# A nanobody interface on a RelE/StbE family toxin

The binder covers a surface made of a strand near the target's N-terminus, the loop that follows it and nearby helices. The target is a type II toxin-antitoxin mRNA interferase toxin of the RelE/StbE family from a Patescibacteria bacterium, and the binder is a 124-residue nanobody (VHH).

Target sequence: MSYKLYLTRRVHKDLRSIPKDTKKHINKAISNLHGNPLPHNSKKIQNIDDYYRIRIRNYRIIYHFKKQIVTITIVKIQHRKDVYKNFP

Starting nanobody: QVQLQESGGGLVQAGGSLRLSCATSTHGVKIRTTAWFRQAPGKEREFVAVLILSSGITDYANSVKNRFTISRDNAKNTVYLQMNSLKPEDTAVYYCAAVSKLILTRNARDFPNWGQGTQVTVSS

Backbone model:
């Protein structure tokens, strides 16, 4: 089952500041969510329904996943030390 | 306004290669995601590959994975489909499709803009 995967404009902005080599790994991880929305390195974010994170290098990818609507939305990509800033 | 024009199709022997091009002309709209679909006679149009232009994120139909590569020209409004190790089963009209959303999808309904298609014929 393939999930429809959206990137927000925030993520487009976030990707610009990420080193090219790390960006390649992040892009691969995002593409893999399309077929597997809950990989082994994904964790549910406490106290916020349907939000998850995966860790790639020094970055975390924050995404919304809801099986009922067959949709994943990549919400933001943050450096690990900044992960608590600007969380919805 | 979005106009898409495919080129590069033709007749090729099984095992051969072709590169398809999708030239995009836009007015007032920025295309963010481009895909290739194909349609063989008597069959429904099927997903081949998709690319989010800004990020380089892709997805491929299982039947073409590791044989086909979607890419783009950084300086131009052109998206490519490199097709290697072609099989008779790849014979179809190939269409490029485009949308202004940052979306990874296999669904033709998510694409409002389509080219007219280019024929690829793979002989045994």
């Amino acid at each position: 089952m393939s999930y429809k995967l959206y990137l927000t404009r925030r993520v487009h902005k976030d990707l610009r500041s990420i080193p090219k080599d790390t960006k390649k790994h992040i892009n691969k991880a995002i593409s893999n969510l399309h077929g597997n929305p809950l990989p082994h390195n994904s964790k549910k974010i406490q106290n916020i329904d349907d939000y998850y994170r995966i860790r790639i290098r020094n970055y975390r990818i924050i995404y919304h996943f809801k099986k009922q609507i067959v949709t994943i939305t990549i919400v933001k990509i943050q450096h690990r030390k900044d992960v608590y800033k600007n969380f919805p | 306004q979005v106009q898409l024009q495919e080129s590069g199709g033709g007749l090729v022997q099984a095992g051969g290669s072709l590169r398809l091009s999708c030239a995009t002309s836009t007015h007032g709209v920025k295309i963010r995601t481009t895909a290739w679909f194909r349609q063989a006679p008597g069959k429904e149009r099927e997903f081949v590959a998709v690319l989010i232009l800004s990020s380089g994120i892709t997805d491929y139909a299982n039947s073409v994975k590791n044989r086909f590569t979607i890419s783009r020209d950084n300086a131009k409004n052109t998206v490519y489909l490199q097709m290697n190790s072609l099989k008779p089963e790849d014979t179809a009209v190939y269409y490029c499709a485009a949308v202004s959303k940052l979306i990874l999808t296999r669904n033709a309904r998510d694409f409002p803009n389509w080219g007219q298609g280019t024929q690829v014929t793979v002989s045994s």

Residues are numbered sequentially along each chain, without an antibody numbering scheme. Every structure and outcome here comes from computer prediction, and none from laboratory measurement. Each candidate carries one or more swaps in the nanobody and is compared with the template, the best design up to that point.

## CDR loops along the target's strand and first helix

Candidate 1 combines K30R, S55F and I103V. In the starting nanobody, Lys30 of CDR1 has no stable target contact, Ser55 of CDR2 hydrogen bonds through its backbone to the target's Asn27, and Ile103 of CDR3 rests against the target's Lys4 and Tyr6. The predicted effect is positive, and this candidate becomes the template.

Phe55 keeps the backbone bond and adds packing against the target's Leu7, Val11, His12 and Leu15, while the binder's Ile52 loses touch with Leu7. Arg30 makes no lasting contact, and Val103 has the same partners as isoleucine. Covering a largely nonpolar patch with a phenyl ring is a plausible source of the gain, but this candidate cannot separate the three swaps.

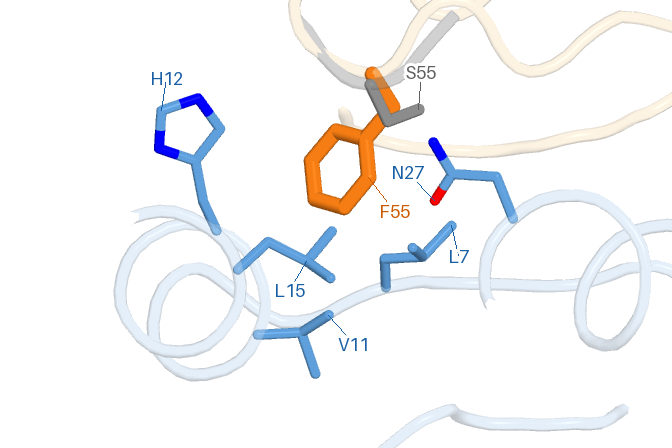
S55F beside the target's Leu7, Val11, His12, Leu15 and Asn27, with the old side chain gray, the new one orange and target residues blue. Here and below, any dashes link polar atoms that lie close in one sampled model; a bond that most other predictions lack is treated as absent in the text.

Candidate 2 makes three CDR3 swaps: V103W, T105Y and D110W. All three original residues meet the target's Lys4: Val103 packs against it and Tyr6, Thr105 grazes it, and Asp110 lies against it in a salt bridge. Computed binding goes down sharply, and no reliable complex emerges. Crowding by three aromatic side chains, loss of the charge pair, or both could be responsible.

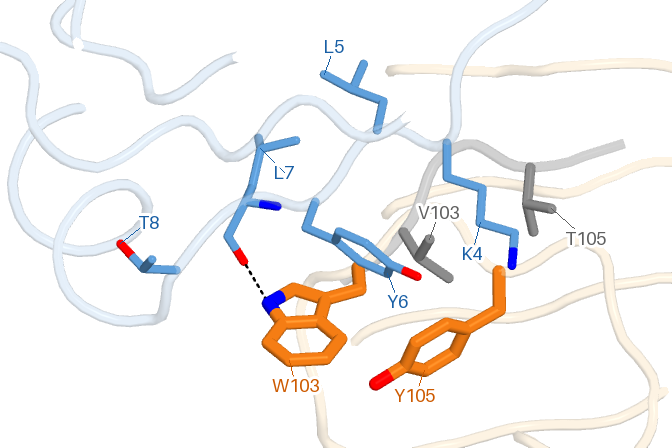
V103W and T105Y with the target's Lys4, Leu5, Tyr6, Leu7 and Thr8.

Candidate 3 changes only the valine that sits against the target's Lys4 and Tyr6, through V103F. The modelled interaction gets much weaker, and the nanobody cannot be placed with confidence. The flanking binder residues, Leu102 and Leu104, hydrogen bond backbone to backbone with the target's Leu7 and Leu5. A rigid ring between them may be too bulky for this close pairing.

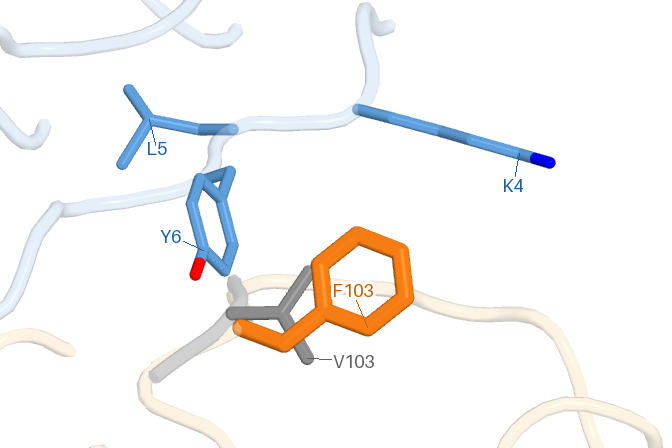
V103F with the target's Lys4, Leu5 and Tyr6.

## CDR2 at the patch around the target's Leu15

Candidate 4, F55Y, adds a hydroxyl to the ring that contacts the target's Leu7, Val11, His12 and Leu15. The swap is predicted to diminish binding greatly, leaving no dependable binding geometry to inspect. One inference is that the patch poorly accommodates a longer side chain with a polar tip.

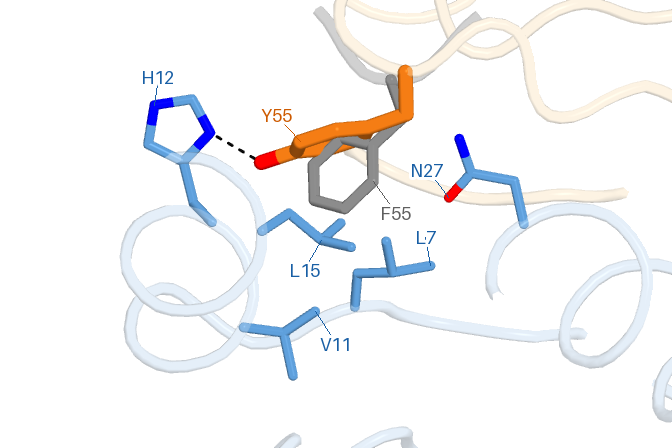
F55Y with the target's Leu7, Val11, His12, Leu15 and Asn27.

Candidate 5 replaces the same phenylalanine, again in contact with that patch, with proline (F55P). Computed binding stays about level, and the template is retained. Pro55 packs against the target's Leu7, Leu15 and Asn27 and preserves the backbone bond to Asn27, while the binder's Ile52 and Ile57 gain contact with Leu7. A compact nonpolar ring, helped by its neighbors, apparently makes up for the missing phenyl group.

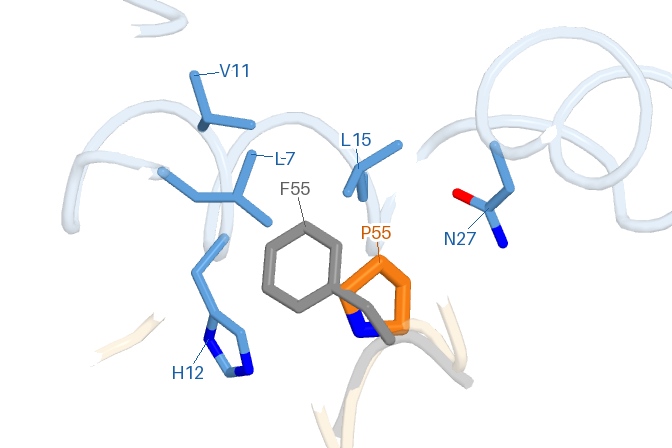
F55P with the target's Leu7, Val11, His12, Leu15 and Asn27.

Candidate 6 brings together F55W, R106L and D110G. In the template, Phe55 covers the nonpolar patch, Arg106 of CDR3 brushes the target's Ser2 and His34, and Asp110 pairs with the target's Lys4. The predicted effect is strongly negative, with no credible bound arrangement. Tryptophan may overfill the patch, and glycine cannot form the salt bridge, but the share of each swap is unknown.

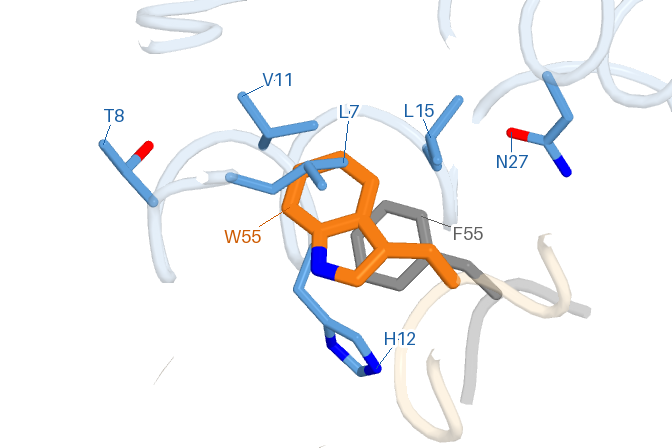
F55W, with the variant laid onto the template's pose, beside the target's Leu7, Thr8, Val11, His12, Leu15 and Asn27.

## CDR1 opposite the target's Arg9

Candidate 7, R32E, reverses a charge in CDR1, where the binder's Arg32 lies close to the similarly charged Arg9 of the target. The modelled interaction gets stronger, and the swap enters the template. Glu32 forms a salt bridge with Arg9. Turning repulsion into attraction probably outweighs the accompanying loss of a hydrogen bond between the backbone of the binder's Thr58 and the target's Ser31.

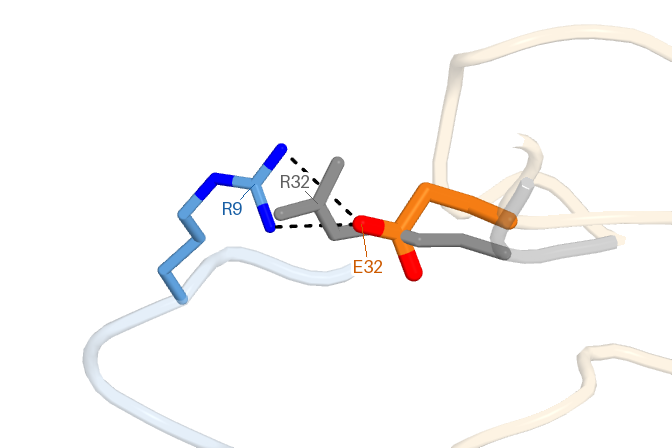
R32E with the target's Arg9.

## CDR2 and CDR3 around the target's His12 and His34

Candidate 8 carries F55M, V103A and L104Y. Phe55 lies on the patch that includes the target's His12, and Val103 meets the target's Lys4 and Tyr6. Leu104 packs against the target's Leu5 and His34 and shares a backbone hydrogen bond with Leu5. Computed binding goes down steeply, and the prediction yields no trustworthy complex. A more flexible chain at 55, a smaller one at 103 and a bulkier one at 104 could each disturb the fit, so none can be singled out.

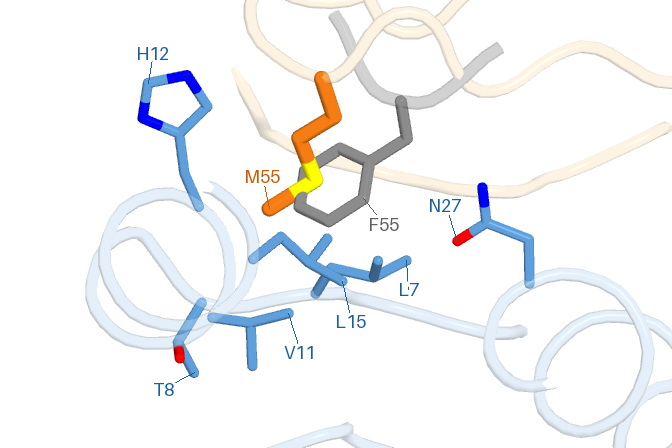
F55M with the target's Leu7, Thr8, Val11, His12, Leu15 and Asn27.

Candidate 9 introduces D59R in CDR2, replacing an aspartate that hydrogen bonds to the target's His34. This is predicted to diminish binding severely, and the nanobody's placement becomes uncertain. Arginine's length and positive charge may suit the space beside the histidine poorly, though no contacts are available to confirm this.

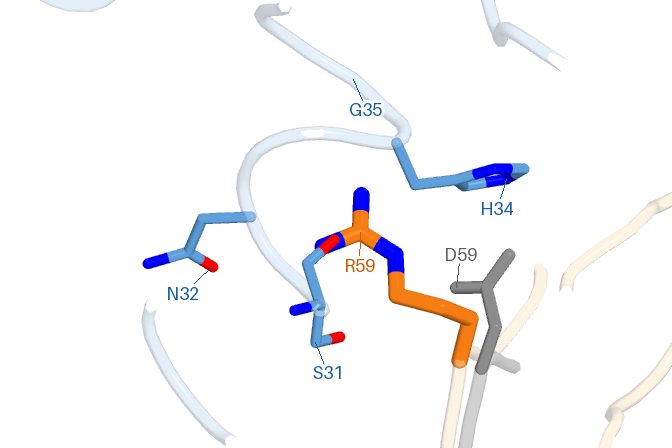
D59R with the target's Ser31, Asn32, His34 and Gly35.

Candidate 10 applies F55Y to the template that now contains Glu32. As before, Phe55 touches the target's Leu7, Val11, His12 and Leu15. The predicted effect is again strongly negative, although this time there is a complex to examine.

Tyr55 hydrogen bonds to the target's His12, including its backbone, and keeps the other contacts of phenylalanine except that with Val11. Elsewhere, the binder's Thr58 regains its bond to the target's Ser31, and Asp110 no longer packs against the target's Lys4. These changes do not readily explain so large a drop. Accommodating the hydroxyl may cost more than its hydrogen bonds return.

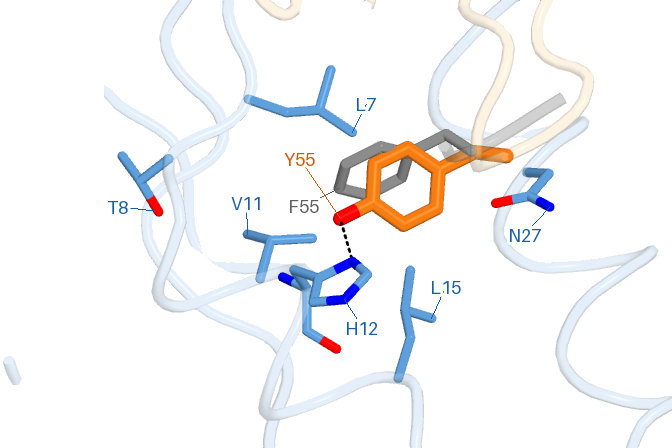
F55Y with the target's Leu7, Thr8, Val11, His12, Leu15 and Asn27.

Candidate 11, D59L, puts a nonpolar side chain in place of the aspartate bonded to the target's His34. The swap is predicted to boost binding and is carried forward. Leu59 packs against His34, and the binder's Arg106 now supplies a hydrogen bond to that histidine. In addition, the binder's Ser54 gains a backbone-mediated bond to the target's His12, and Leu102 reaches the target's Thr8. Position 59 seems better served by a moderate, uncharged side chain than by either aspartate or arginine.

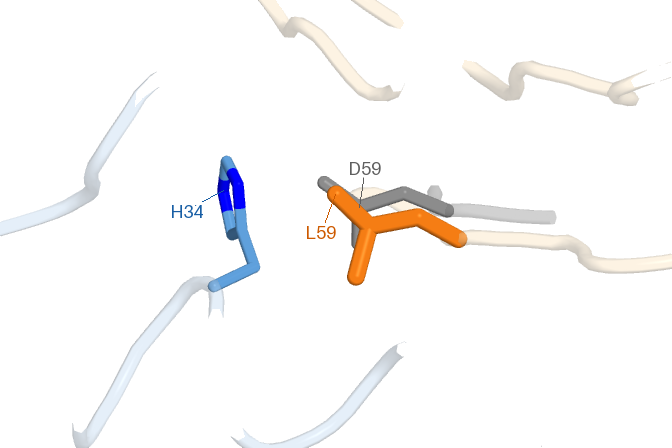
D59L with the target's His34.

Candidate 12 uses F55S to restore the starting serine in place of the ring on the target's Leu7, Val11, His12 and Leu15. The modelled interaction gets weaker. Ser55 retains only the backbone bond to the target's Asn27, and the binder's Leu102 loses its packing against the target's Thr8 and Arg9. The binder's Ser54 bonds differently to His12, and Thr58 recovers its bond to Ser31, evidently without making up the deficit. This isolated reversal supports the value of nonpolar packing at position 55.

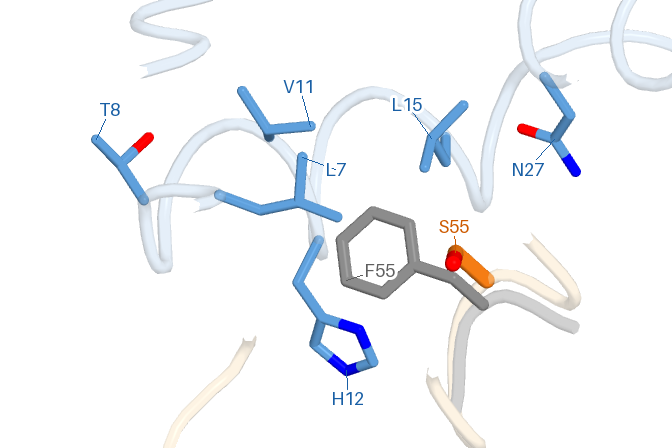
F55S with the target's Leu7, Thr8, Val11, His12, Leu15 and Asn27.

## Binder positions around the target's strand and loop

Candidate 13, K101A, shortens a CDR3 lysine that only skims the target's Tyr6. The predicted effect is neutral, and the template keeps its lysine. Ala101 has no persistent target contact, which suggests that the original touch contributes little.

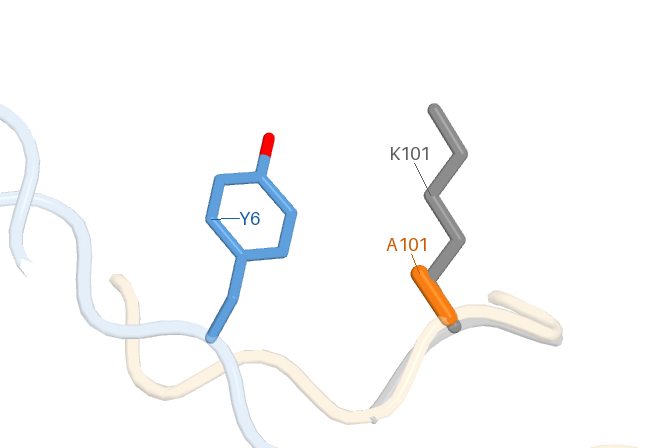
K101A with the target's Tyr6.

Candidate 14 makes the swap I52L in CDR2, where isoleucine packs against the target's Leu7. Computed binding goes down, so the isoleucine stays. Leu52 still meets Leu7, and the contacts alone leave the loss unexplained. Isoleucine branches closer to the backbone, which may give a better fit or a steadier loop.

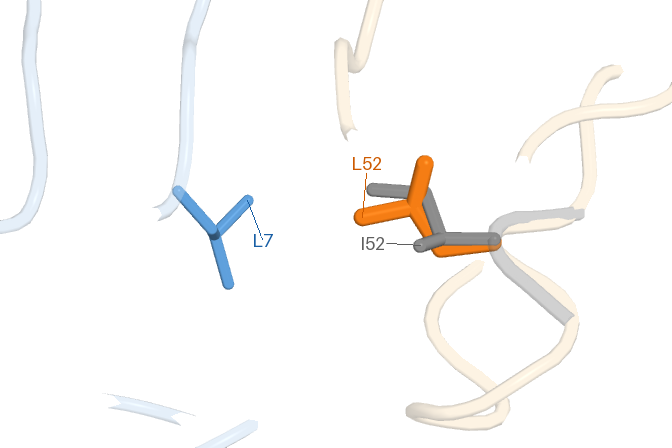
I52L with the target's Leu7.

Candidate 15, V103L, lengthens the side chain resting on the target's Lys4 and Tyr6. The modelled interaction is essentially unchanged, and valine is kept. Leu103 has the same partners, although the binder's Leu102 loses contact with the target's Arg9. The site appears to allow some variation among branched aliphatic side chains, in contrast to phenylalanine.

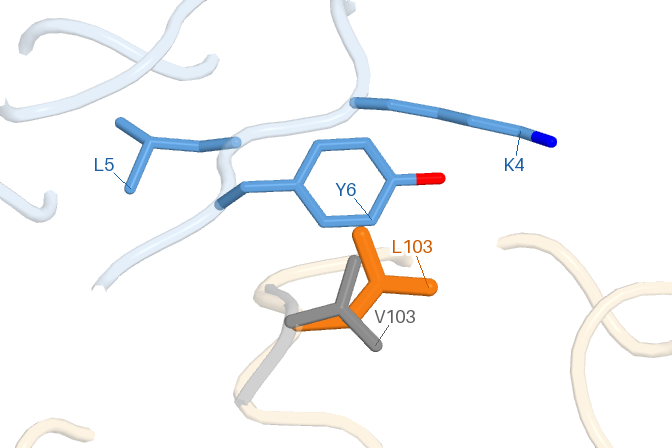
V103L with the target's Lys4, Leu5 and Tyr6.

## CDR2 beside the target's His34 and the CDR3 periphery

Candidate 16 combines L59R, A108V and F111Y. Leu59 lies against the target's His34, whereas Ala108 and Phe111 of CDR3 make no sustained target contact. Together the swaps are predicted to diminish binding heavily, and no convincing complex forms. Arg59 is a reasonable suspect, given its effect alone in candidate 9, but the other swaps could also alter the shape of CDR3.

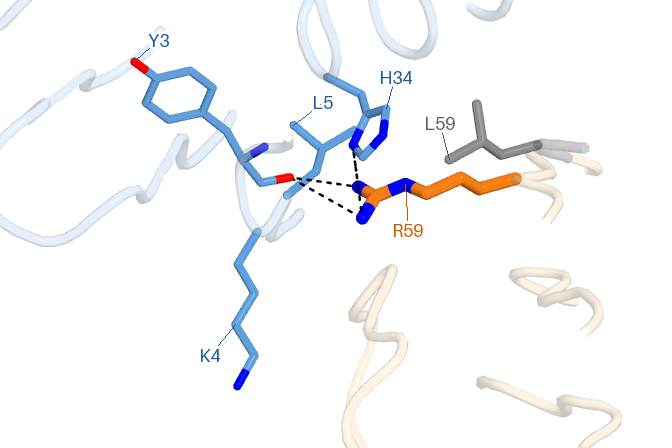
L59R with the target's Tyr3, Lys4, Leu5 and His34.

Candidate 17 introduces P112H at a CDR3 position with no regular target contact. Computed binding barely moves, and the template stands. His112 also stays clear of the target, which probably explains the tolerance.

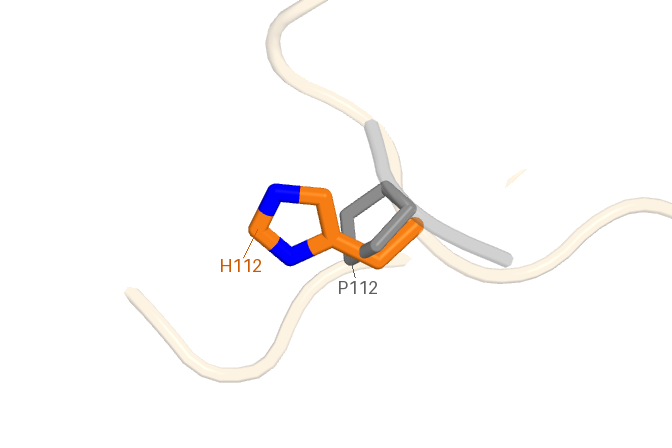
P112H, with no target residue close enough to be drawn.

## The interface as a whole

The best design overall is candidate 11, which carries K30R, R32E, S55F, D59L and I103V. Its modelled interaction is much stronger than that of the starting nanobody, and the predicted interface is moderately confident.

Final nanobody: QVQLQESGGGLVQAGGSLRLSCATSTHGVRIETTAWFRQAPGKEREFVAVLILSFGITLYANSVKNRFTISRDNAKNTVYLQMNSLKPEDTAVYYCAAVSKLVLTRNARDFPNWGQGTQVTVSS

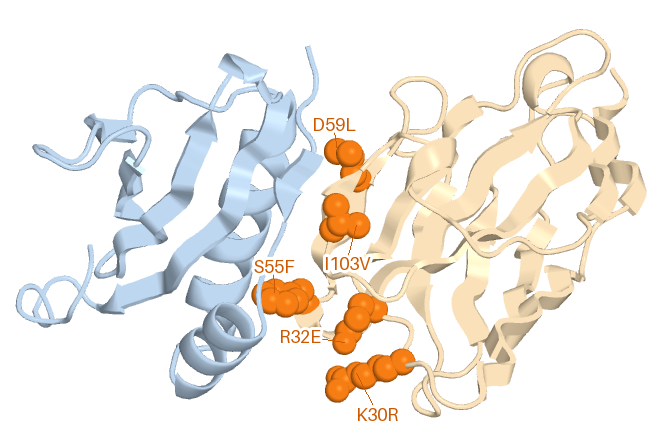
The whole final complex, with the target pale blue, the binder pale orange and the side chains that differ from the start as orange spheres.

Along the target's strand, the predictions favor a closely paired CDR3, with the binder's Leu102 and Leu104 bonded backbone to backbone with the target's Leu7 and Leu5. Between them, position 103 suits a branched aliphatic residue such as valine or leucine. The binder's Asp110 pairs with the target's Lys4, although its contribution is never tested alone.

On the helices, the predictions favor nonpolar packing from CDR2. Phenylalanine at binder position 55 covers the target's Leu7, Val11, His12 and Leu15, and proline does about as well. Isoleucine is preferred to leucine at 52, and Ile57 rests on the target's Asn27 and Ile30. The target's His34 is best met by leucine at 59, with the binder's Arg106 providing a hydrogen bond. The target's Arg9 calls for a negative partner such as Glu32. The binder's Arg30 also ends up near Arg9 and has no demonstrated benefit of its own, while positions 101 and 112 tolerate the swaps tried.

The predictions argue against tyrosine or serine at binder position 55, phenylalanine at 103, arginine at 59 and a positive charge at 32. Extra bulk or an added hydrogen bond does not by itself raise predicted binding on this surface, which appears to reward well-fitted nonpolar side chains and complementary charge.